Engineer: The target is protein PRRC2C-like from Labrus mixtus, possibly just one domain of it: MLFGGFYYIYRNNQSEIVSCLVSEKTKRRVEKEALLKKDSEKKQAELDVWTPVLSSLKEVKSGLEKQKLEIKSQLETIKKEREKNKEKVKEMEKKISDSRRENATDRAEGYVREKESLLDALGKLEKRNEELDEQKLNTEGLLLKLERVINKMIETLKIKENEMMLIDLQLGQGESEDDIVHLHRE

The starting design is a 68-residue minibinder: QSNIEKLKDAKKFYEKAIEKYKKAKPDSEEEREHNRKSIKRYSDYVDTLEEVIEELEKQEKKAKKKSQ

The two are predicted to dock like this:
């Protein structure tokens, strides 16, 4: 009777000690998993803020690239206009020379005025070309700065994605005995 | 939405991210160092975006004045 009561009490105390140790291990596991989930949610919230910003910056880059192409197109148009006006100046010089040889002084003076008008138009075209070249260089500088920001953002986002993948692997490993790893394969 | 408005929106997103890190109370020296580096990086982005915005606004004012 004494020994039977002692074994019963002894067995119950051993069961309670094992139950307490399992419960404490379970509590520590749950606490660790809660911290990992909190960290993952924080990182996901950062990614959700950054993704639309990156998309907007890429759209601005595309708009600046279009602006650069438009400037290049205007420079080509100005180049053609300058060439056309230079040929007209040569025609006026010949007409002036021919009119003077024929003693048609009033006609020669008319061609001199046309030549002066063409040279004035050429000067304006040259000034516009210089302005567009400056605008093109400025646009190229802005594109380089914007590309630098975009590229650094892409690298930062890749790093954050990799950190989240590591957290998901840690959560899957912590639950692998209960087939929790299979939940992350989808 | 104009390019200037898109850039201003991007700048606002970075400014909000900076304020979030400044108000955070990190639990470790490692997290404090991460937050400090993030603030520096995002501040550099804000500065670069502001430079692009200012130049585009200058171009817009110059074009409007010439058309008048």
């Amino acid at each position: 009777m004494l020994f039977g009561g002692f074994y019963y009490i002894y067995r119950n105390n051993q069961s309670e000690i094992v139950s307490c140790l399992v419960s404490e291990k379970t509590k520590r596991r749950v606490e660790k998993e809660a911290l990992l989930k909190k960290d993952s949610e924080k990182k996901q919230a950062e990614l959700d803020v950054w993704t639309p910003v990156l998309s907007s910056l890429k759209e601005v880059k595309s708009g600046l690239e279009k602006q650069k192409l438009e400037i290049k197109s205007q420079l080509e148009t100005i180049k053609k206009e300058r060439e056309k006006n230079k040929e007209k100046v040569k025609e006026m010089e010949k007409k002036i020379s021919d009119s003077r040889r024929e003693n048609a002084t009033d006609r020669a003076e008319g061609y001199v005025r046309e030549k002066e008008s063409l040279l004035d138009a050429l000067g304006k075209l040259e000034k516009r070309n210089e302005e567009l070249d400056e605008q093109k260089l400025n646009t190229e500088g802005l594109l380089l700065k914007l590309e630098r920001v975009i590229n650094k953002m892409i690298e930062t986002l890749k790093i954050k994605e990799n950190e989240m993948m590591l957290i998901d692997l840690q959560l899957g490993q912590g639950e692998s005995e209960d087939d929790i790893v299979h939940l992350h394969r989808e | 939405q104009s390019n200037i408005e898109k850039l201003k929106d991007a700048k606002k997103f970075y400014e909000k991210a900076i304020e979030k890190y400044k108000k955070a109370k990190p639990d470790s020296e490692e997290e404090r160092e991460h937050n400090r580096k993030s603030i520096k990086r995002y501040s550099d982005y804000v500065d670069t975006l502001e430079e692009v915005i200012e130049e585009l606004e200058k171009q817009e004012k110059k074009a409007k004045k010439k058309s008048q």

How does it sit?

Analyst: Every structure and outcome here reflects how a computation sees the interface, and none comes from a lab measurement. The binder lays two helices against a helical stretch of the target. On helix 1, N3, K6 and L7 gather around target V60, and K6 also forms a salt bridge with target E59. Further along, F13 rests on target V53, Y14 lies against target W50 and M153, and Y21 hydrogen-bonds to target E46.

On helix 2, Y42, Y45 and T48 meet the target's W50, K152 and V149 respectively, while V52, E55 and L56 surround target L142. E55 also hydrogen-bonds to target N138. Binder E31, E51 and K66 form salt bridges with the target's K42, K145 and E131, in that order.

Engineer: What does K6→N do on helix 1?

Analyst: Predicted binding is essentially unchanged, so the starting design remains the incumbent. The lysine's contacts with target E59 and V60 give way to a hydrogen bond from asparagine to target S56. The pose also shifts: binder L7 moves from target V60 to L57, binder L56 reaches V60, and binder F13 and Y42 lose their contacts with target V53 and W50. The gains may roughly offset the losses.

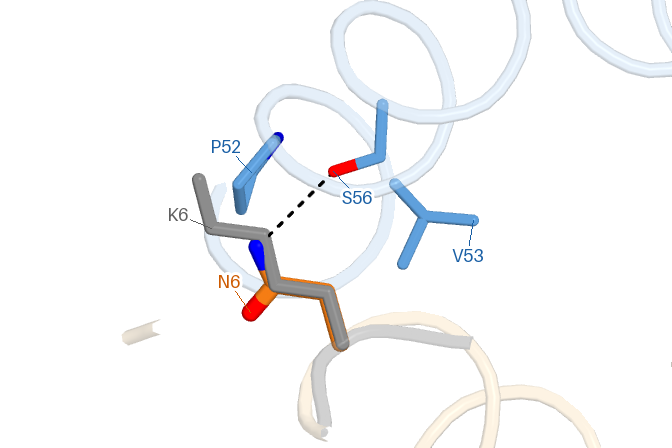
K6→N near target P52, V53 and S56, with the old binder laid onto the new pose, the old side chain gray, the new one orange and target residues blue. The close-ups each come from a single predicted structure, whose polar contacts are dashed; the text counts only contacts that most of the models share.

Engineer: And S38→T, on helix 2?

Analyst: The modelled interaction gets much stronger, and this mutant becomes the incumbent. Neither serine nor threonine holds a steady contact with the target, so the contacts don't explain the gain. The extra methyl group might influence how the binder's own helices settle, but that is conjecture.

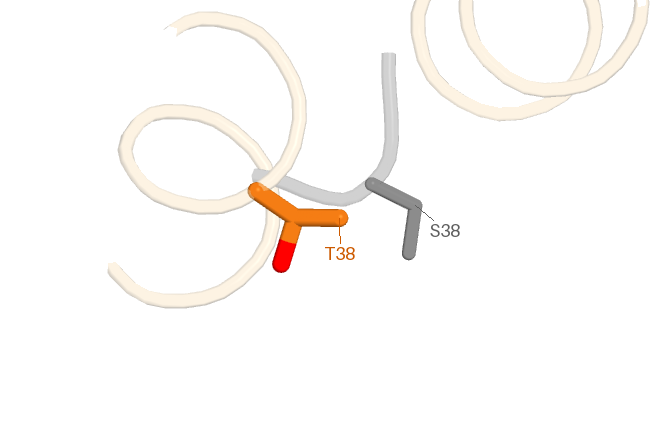
S38→T, with no target residue close enough to be drawn.

Engineer: With T38 in place, what about E51→R?

Analyst: It is expected to reduce affinity sharply. The glutamate on helix 2 pairs with target K145, whereas the arginine mutant cannot be placed on the target with confidence. Replacing an attraction with a positive charge beside that lysine is a plausible cause.

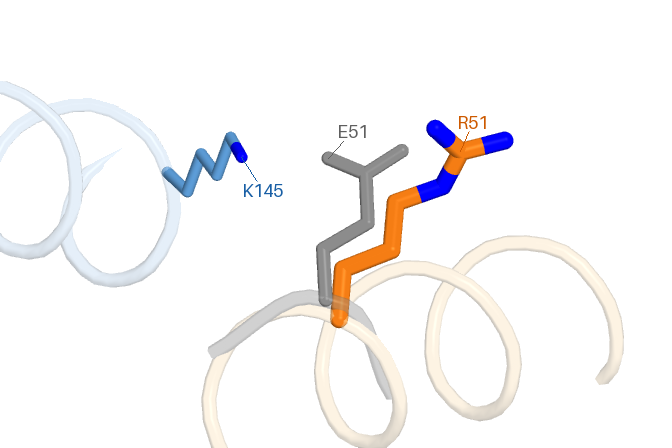
E51→R, shown with target K145.

Engineer: How does L7→K fare on helix 1?

Analyst: The modelled interface deteriorates badly. Leucine sits against target V60, and with lysine no reliable binding pose emerges. A charged group is probably a poor fit for this hydrophobic patch, where it would give up water without finding a partner.

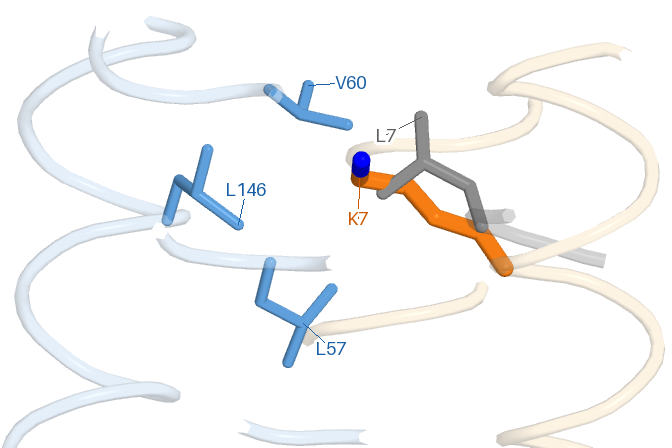
L7→K, shown with target L57, V60 and L146.

Engineer: What happens with E51→V?

Analyst: Predicted binding is greatly reduced. The salt bridge to target K145 disappears, and valine only grazes that residue. It seems too short to offer much nonpolar contact in exchange for the lost charge pair.

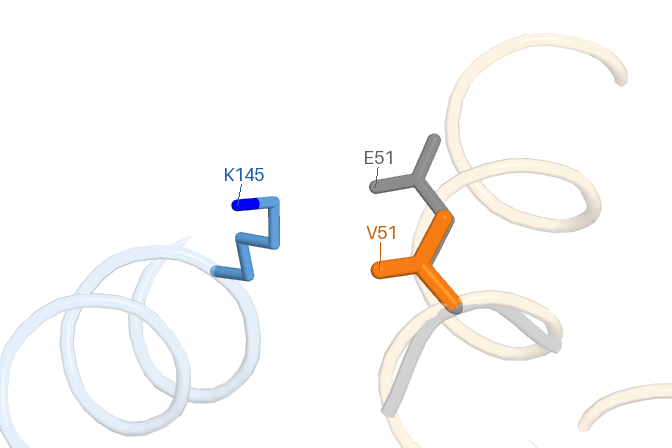
E51→V, shown with target K145.

Engineer: And E55→K, one turn further along helix 2?

Analyst: The modelled interaction gets far weaker. Glutamate hydrogen-bonds to target N138 and lies against both N138 and L142, while the lysine mutant has no dependable pose. Lysine reverses the charge and cannot accept a hydrogen bond, and either could matter.

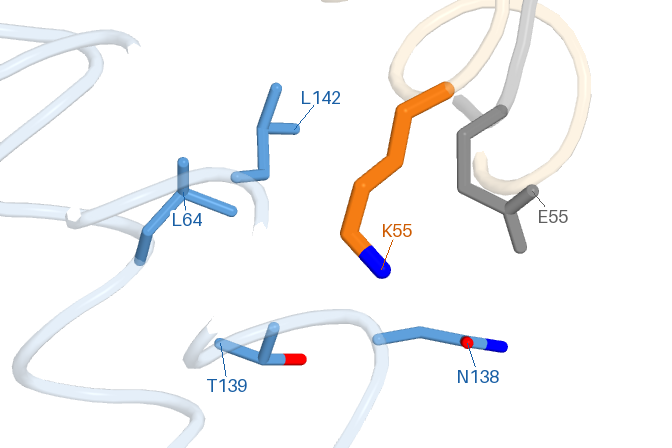
E55→K, shown with target L64, N138, T139 and L142.

Engineer: What about E55→Q?

Analyst: This too is expected to reduce affinity by a large margin. Glutamine still touches target L142 but loses both the hydrogen bond and the packing with target N138. Since it is nearly the same shape as glutamate, the two mutants together suggest that the carboxylate itself matters.

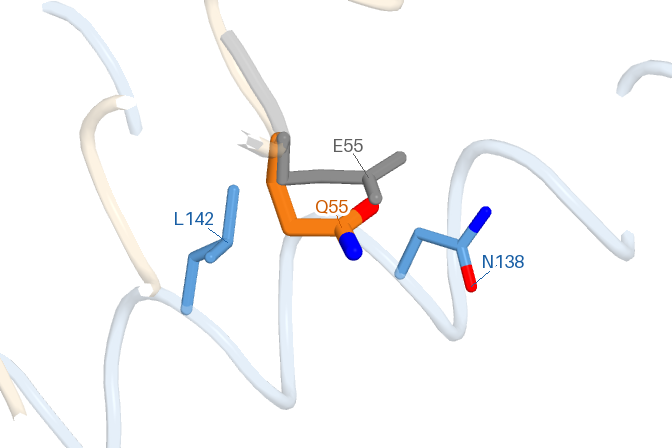
E55→Q, shown with target N138 and L142.

Engineer: On helix 1, what comes of Y14→F?

Analyst: The modelled interface improves, and the incumbent now carries S38→T + Y14→F. Both rings lie against target W50 and M153, so the partners stay the same. The only chemical difference is the hydroxyl, and I infer that these largely nonpolar neighbours suit a ring without a polar tip.

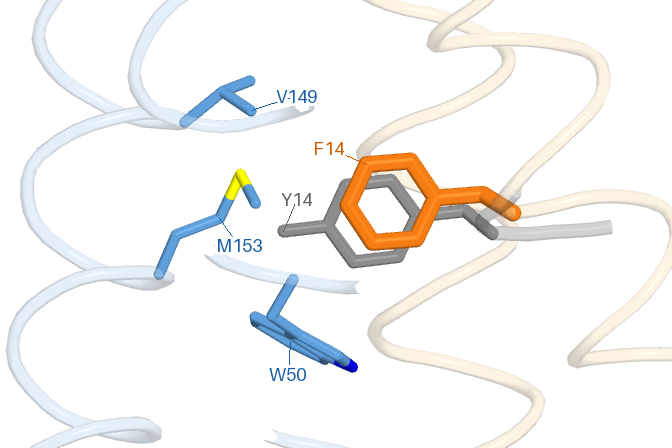
Y14→F, shown with target W50, V149 and M153.

Engineer: How does V52→P compare with that?

Analyst: Predicted binding falls steeply. Valine touches target L142, and proline touches both L142 and K145. Elsewhere, binder Y42 gains a hydrogen bond to target W50, binder Y45 settles against W50, and binder D44 pairs with target K152. Those additions don't account for a loss. The likelier cause is the backbone, since proline lacks the amide hydrogen that helix 2 needs for its regular hydrogen bonding.

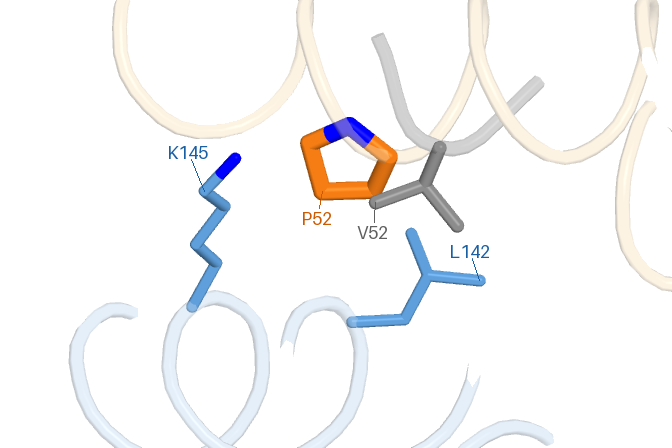
V52→P, shown with target L142 and K145.

Engineer: And V52→W?

Analyst: The modelled interaction is about as strong as before, so valine stays. Tryptophan reaches beyond target L142 to K145, L146 and V149. Helix 1 adjusts too: binder A10 trades target L57 for V53, binder F13 trades target V49 and W50 for P52, and binder K6 leans on target E59. There is evidently room for a large ring, but the rearrangement may cancel what it adds.

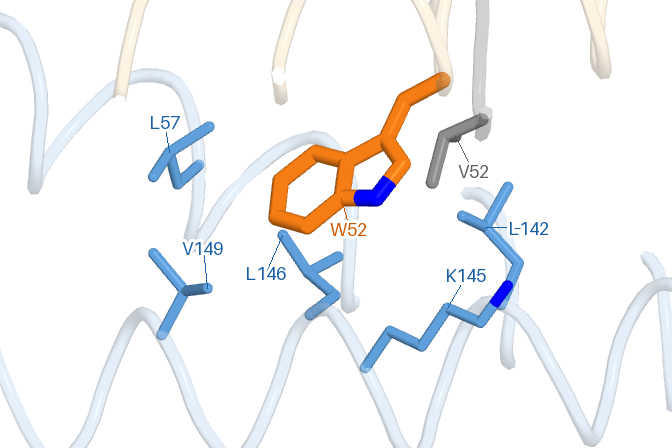
V52→W, shown with target L57, L142, K145, L146 and V149.

Engineer: What does K6→R give?

Analyst: Predicted binding holds level, and the incumbent keeps its lysine. Arginine lies along target S56, E59 and V60 without the salt bridge to E59. As with asparagine, other contacts appear able to stand in for that charge pair.

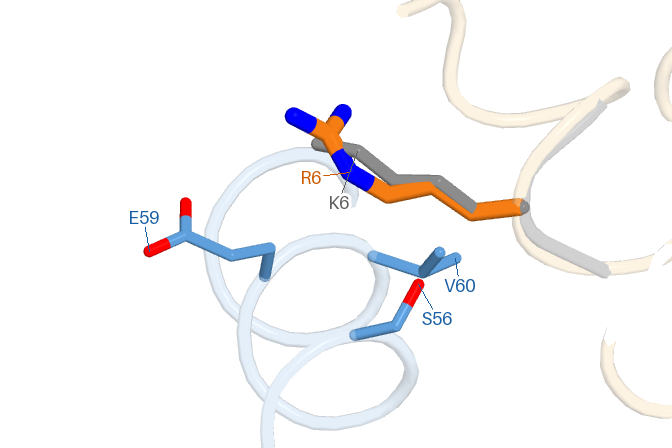
K6→R, shown with target S56, E59 and V60.

Engineer: And K6→G?

Analyst: The modelled interface deteriorates severely. Glycine loses the contacts with target E59 and V60 and merely brushes S56, while binder E55 stops packing against target N138. Unlike asparagine or arginine, it has no side chain to make replacement contacts, and its flexibility may also loosen helix 1.

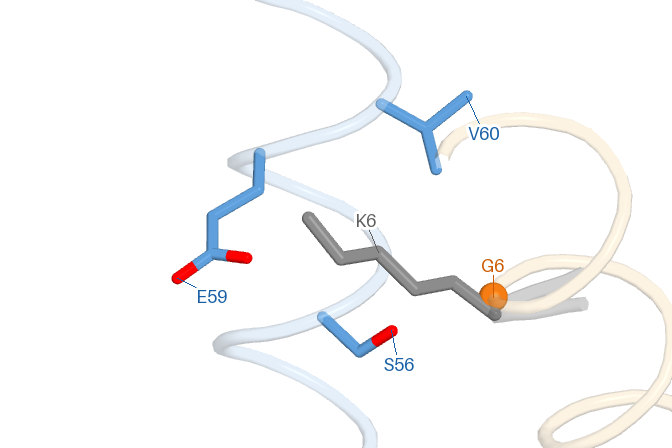
K6→G, shown with target S56, E59 and V60.

Engineer: Back on helix 2, what about E51→I?

Analyst: No real change in affinity is expected, and E51 is retained. Isoleucine replaces the salt bridge with packing against target K145, presumably along the lysine's hydrocarbon stem. So the charge pair looks replaceable if the new side chain reaches far enough, which valine hardly does. That comparison is imperfect, because the valine mutant lacks Y14→F.

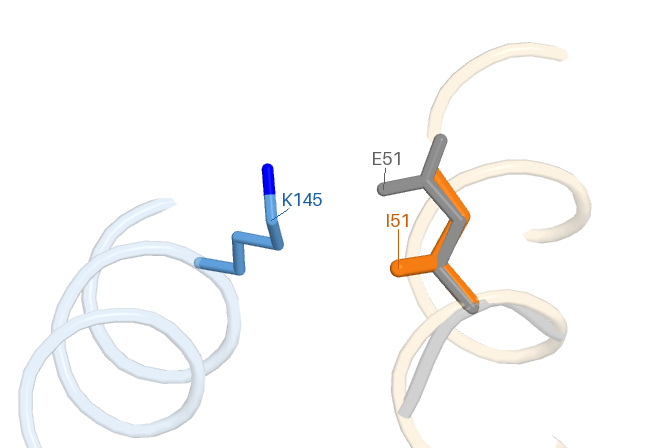
E51→I, shown with target K145.

Engineer: What is the effect of A10→S on helix 1?

Analyst: Predicted binding stays about the same, so the mutation isn't carried forward. Alanine and serine both rest against target L57. Serine is probably small enough to fit the same space, with its hydroxyl bringing no evident benefit.

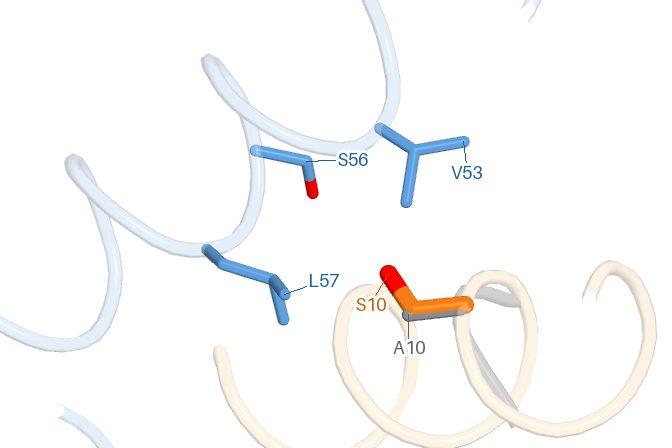
A10→S, shown with target V53, S56 and L57.

Engineer: And F13→A, on the same helix?

Analyst: This is expected to enhance affinity, and it joins S38→T + Y14→F in the incumbent. Phenylalanine spreads over target V49, W50 and V53, whereas alanine touches only W50. However, binder A17 now reaches W50, binder Y21 regains the hydrogen bond to target E46 seen in the starting design, and binder R41 meets target T156. My inference is that removing the bulky ring lets the surrounding surfaces seat better.

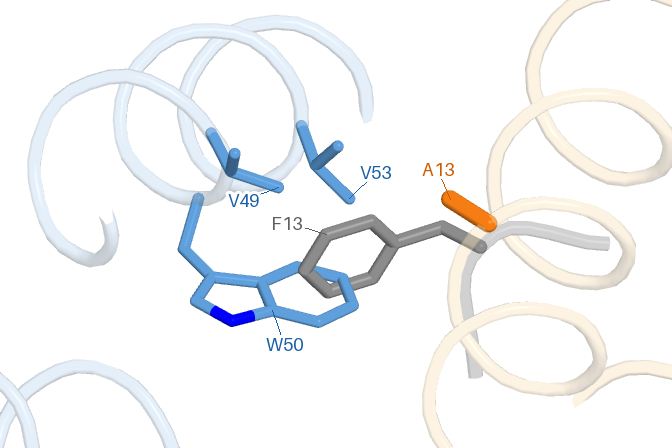
F13→A, shown with target V49, W50 and V53.

Engineer: What does K40→A do on helix 2?

Analyst: The modelled interface is neither better nor worse, and the incumbent stands. Neither residue makes a lasting contact with the target, which fits the small consequence of removing this charge.

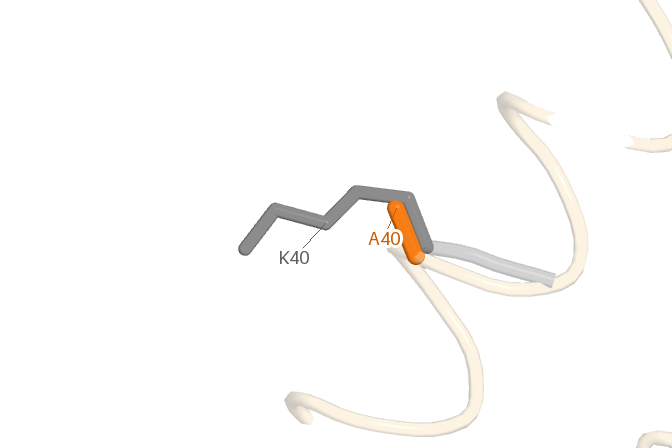
K40→A, with no target residue close enough to be drawn.

Engineer: And E60→A?

Analyst: Predicted binding is effectively unchanged, so the glutamate stays. This helix 2 position has no consistent target partner before or after the mutation, so there is probably little at the interface for it to disturb.

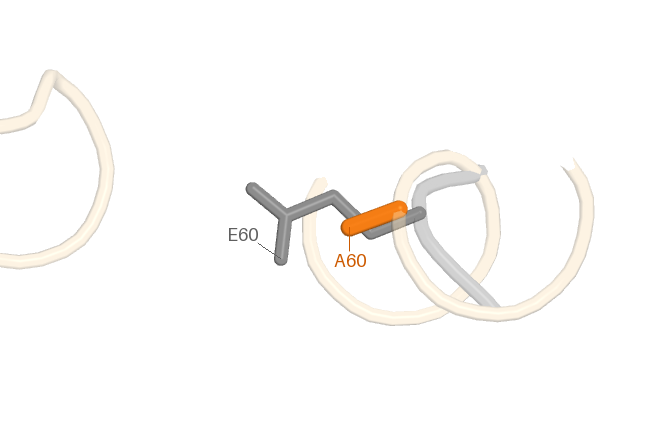
E60→A, with no target residue close enough to be drawn.

Engineer: Which design is best overall?

Analyst: The one carrying F13→A + Y14→F + S38→T. Its predicted binding is greatly improved over the start, and its interface is modelled with confidence. Its sequence is: QSNIEKLKDAKKAFEKAIEKYKKAKPDSEEEREHNRKTIKRYSDYVDTLEEVIEELEKQEKKAKKKSQ

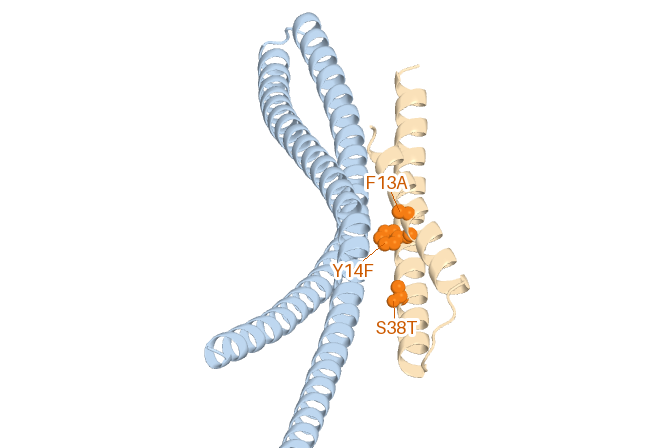
The whole final complex, with the target pale blue, the binder pale orange and the side chains changed from the start as orange spheres.

Engineer: So what does this target want from a binder?

Analyst: The predictions favor a close, mostly nonpolar fit around target W50, V53 and M153, with phenylalanine over tyrosine at binder position 14 and alanine over phenylalanine at 13. Binder A17, Y42 and Y45 complete that region, though no mutant tests them. Near target L57 and V60, they favor hydrophobic L7, accept alanine or serine at 10, and allow lysine, arginine or asparagine at 6.

On helix 2, they favor glutamate at 55 against target N138 and L142. Position 51 can meet target K145 through either glutamate's charge or isoleucine's packing, and 52 accepts valine or tryptophan against target L142. Threonine is strongly preferred to serine at 38 for reasons the contacts leave open, while 40 and 60 tolerate alanine.

The changes to avoid, by these predictions, are glycine at 6 and proline at 52 within the helices, lysine at 7, arginine or valine at 51, and lysine or even glutamine at 55.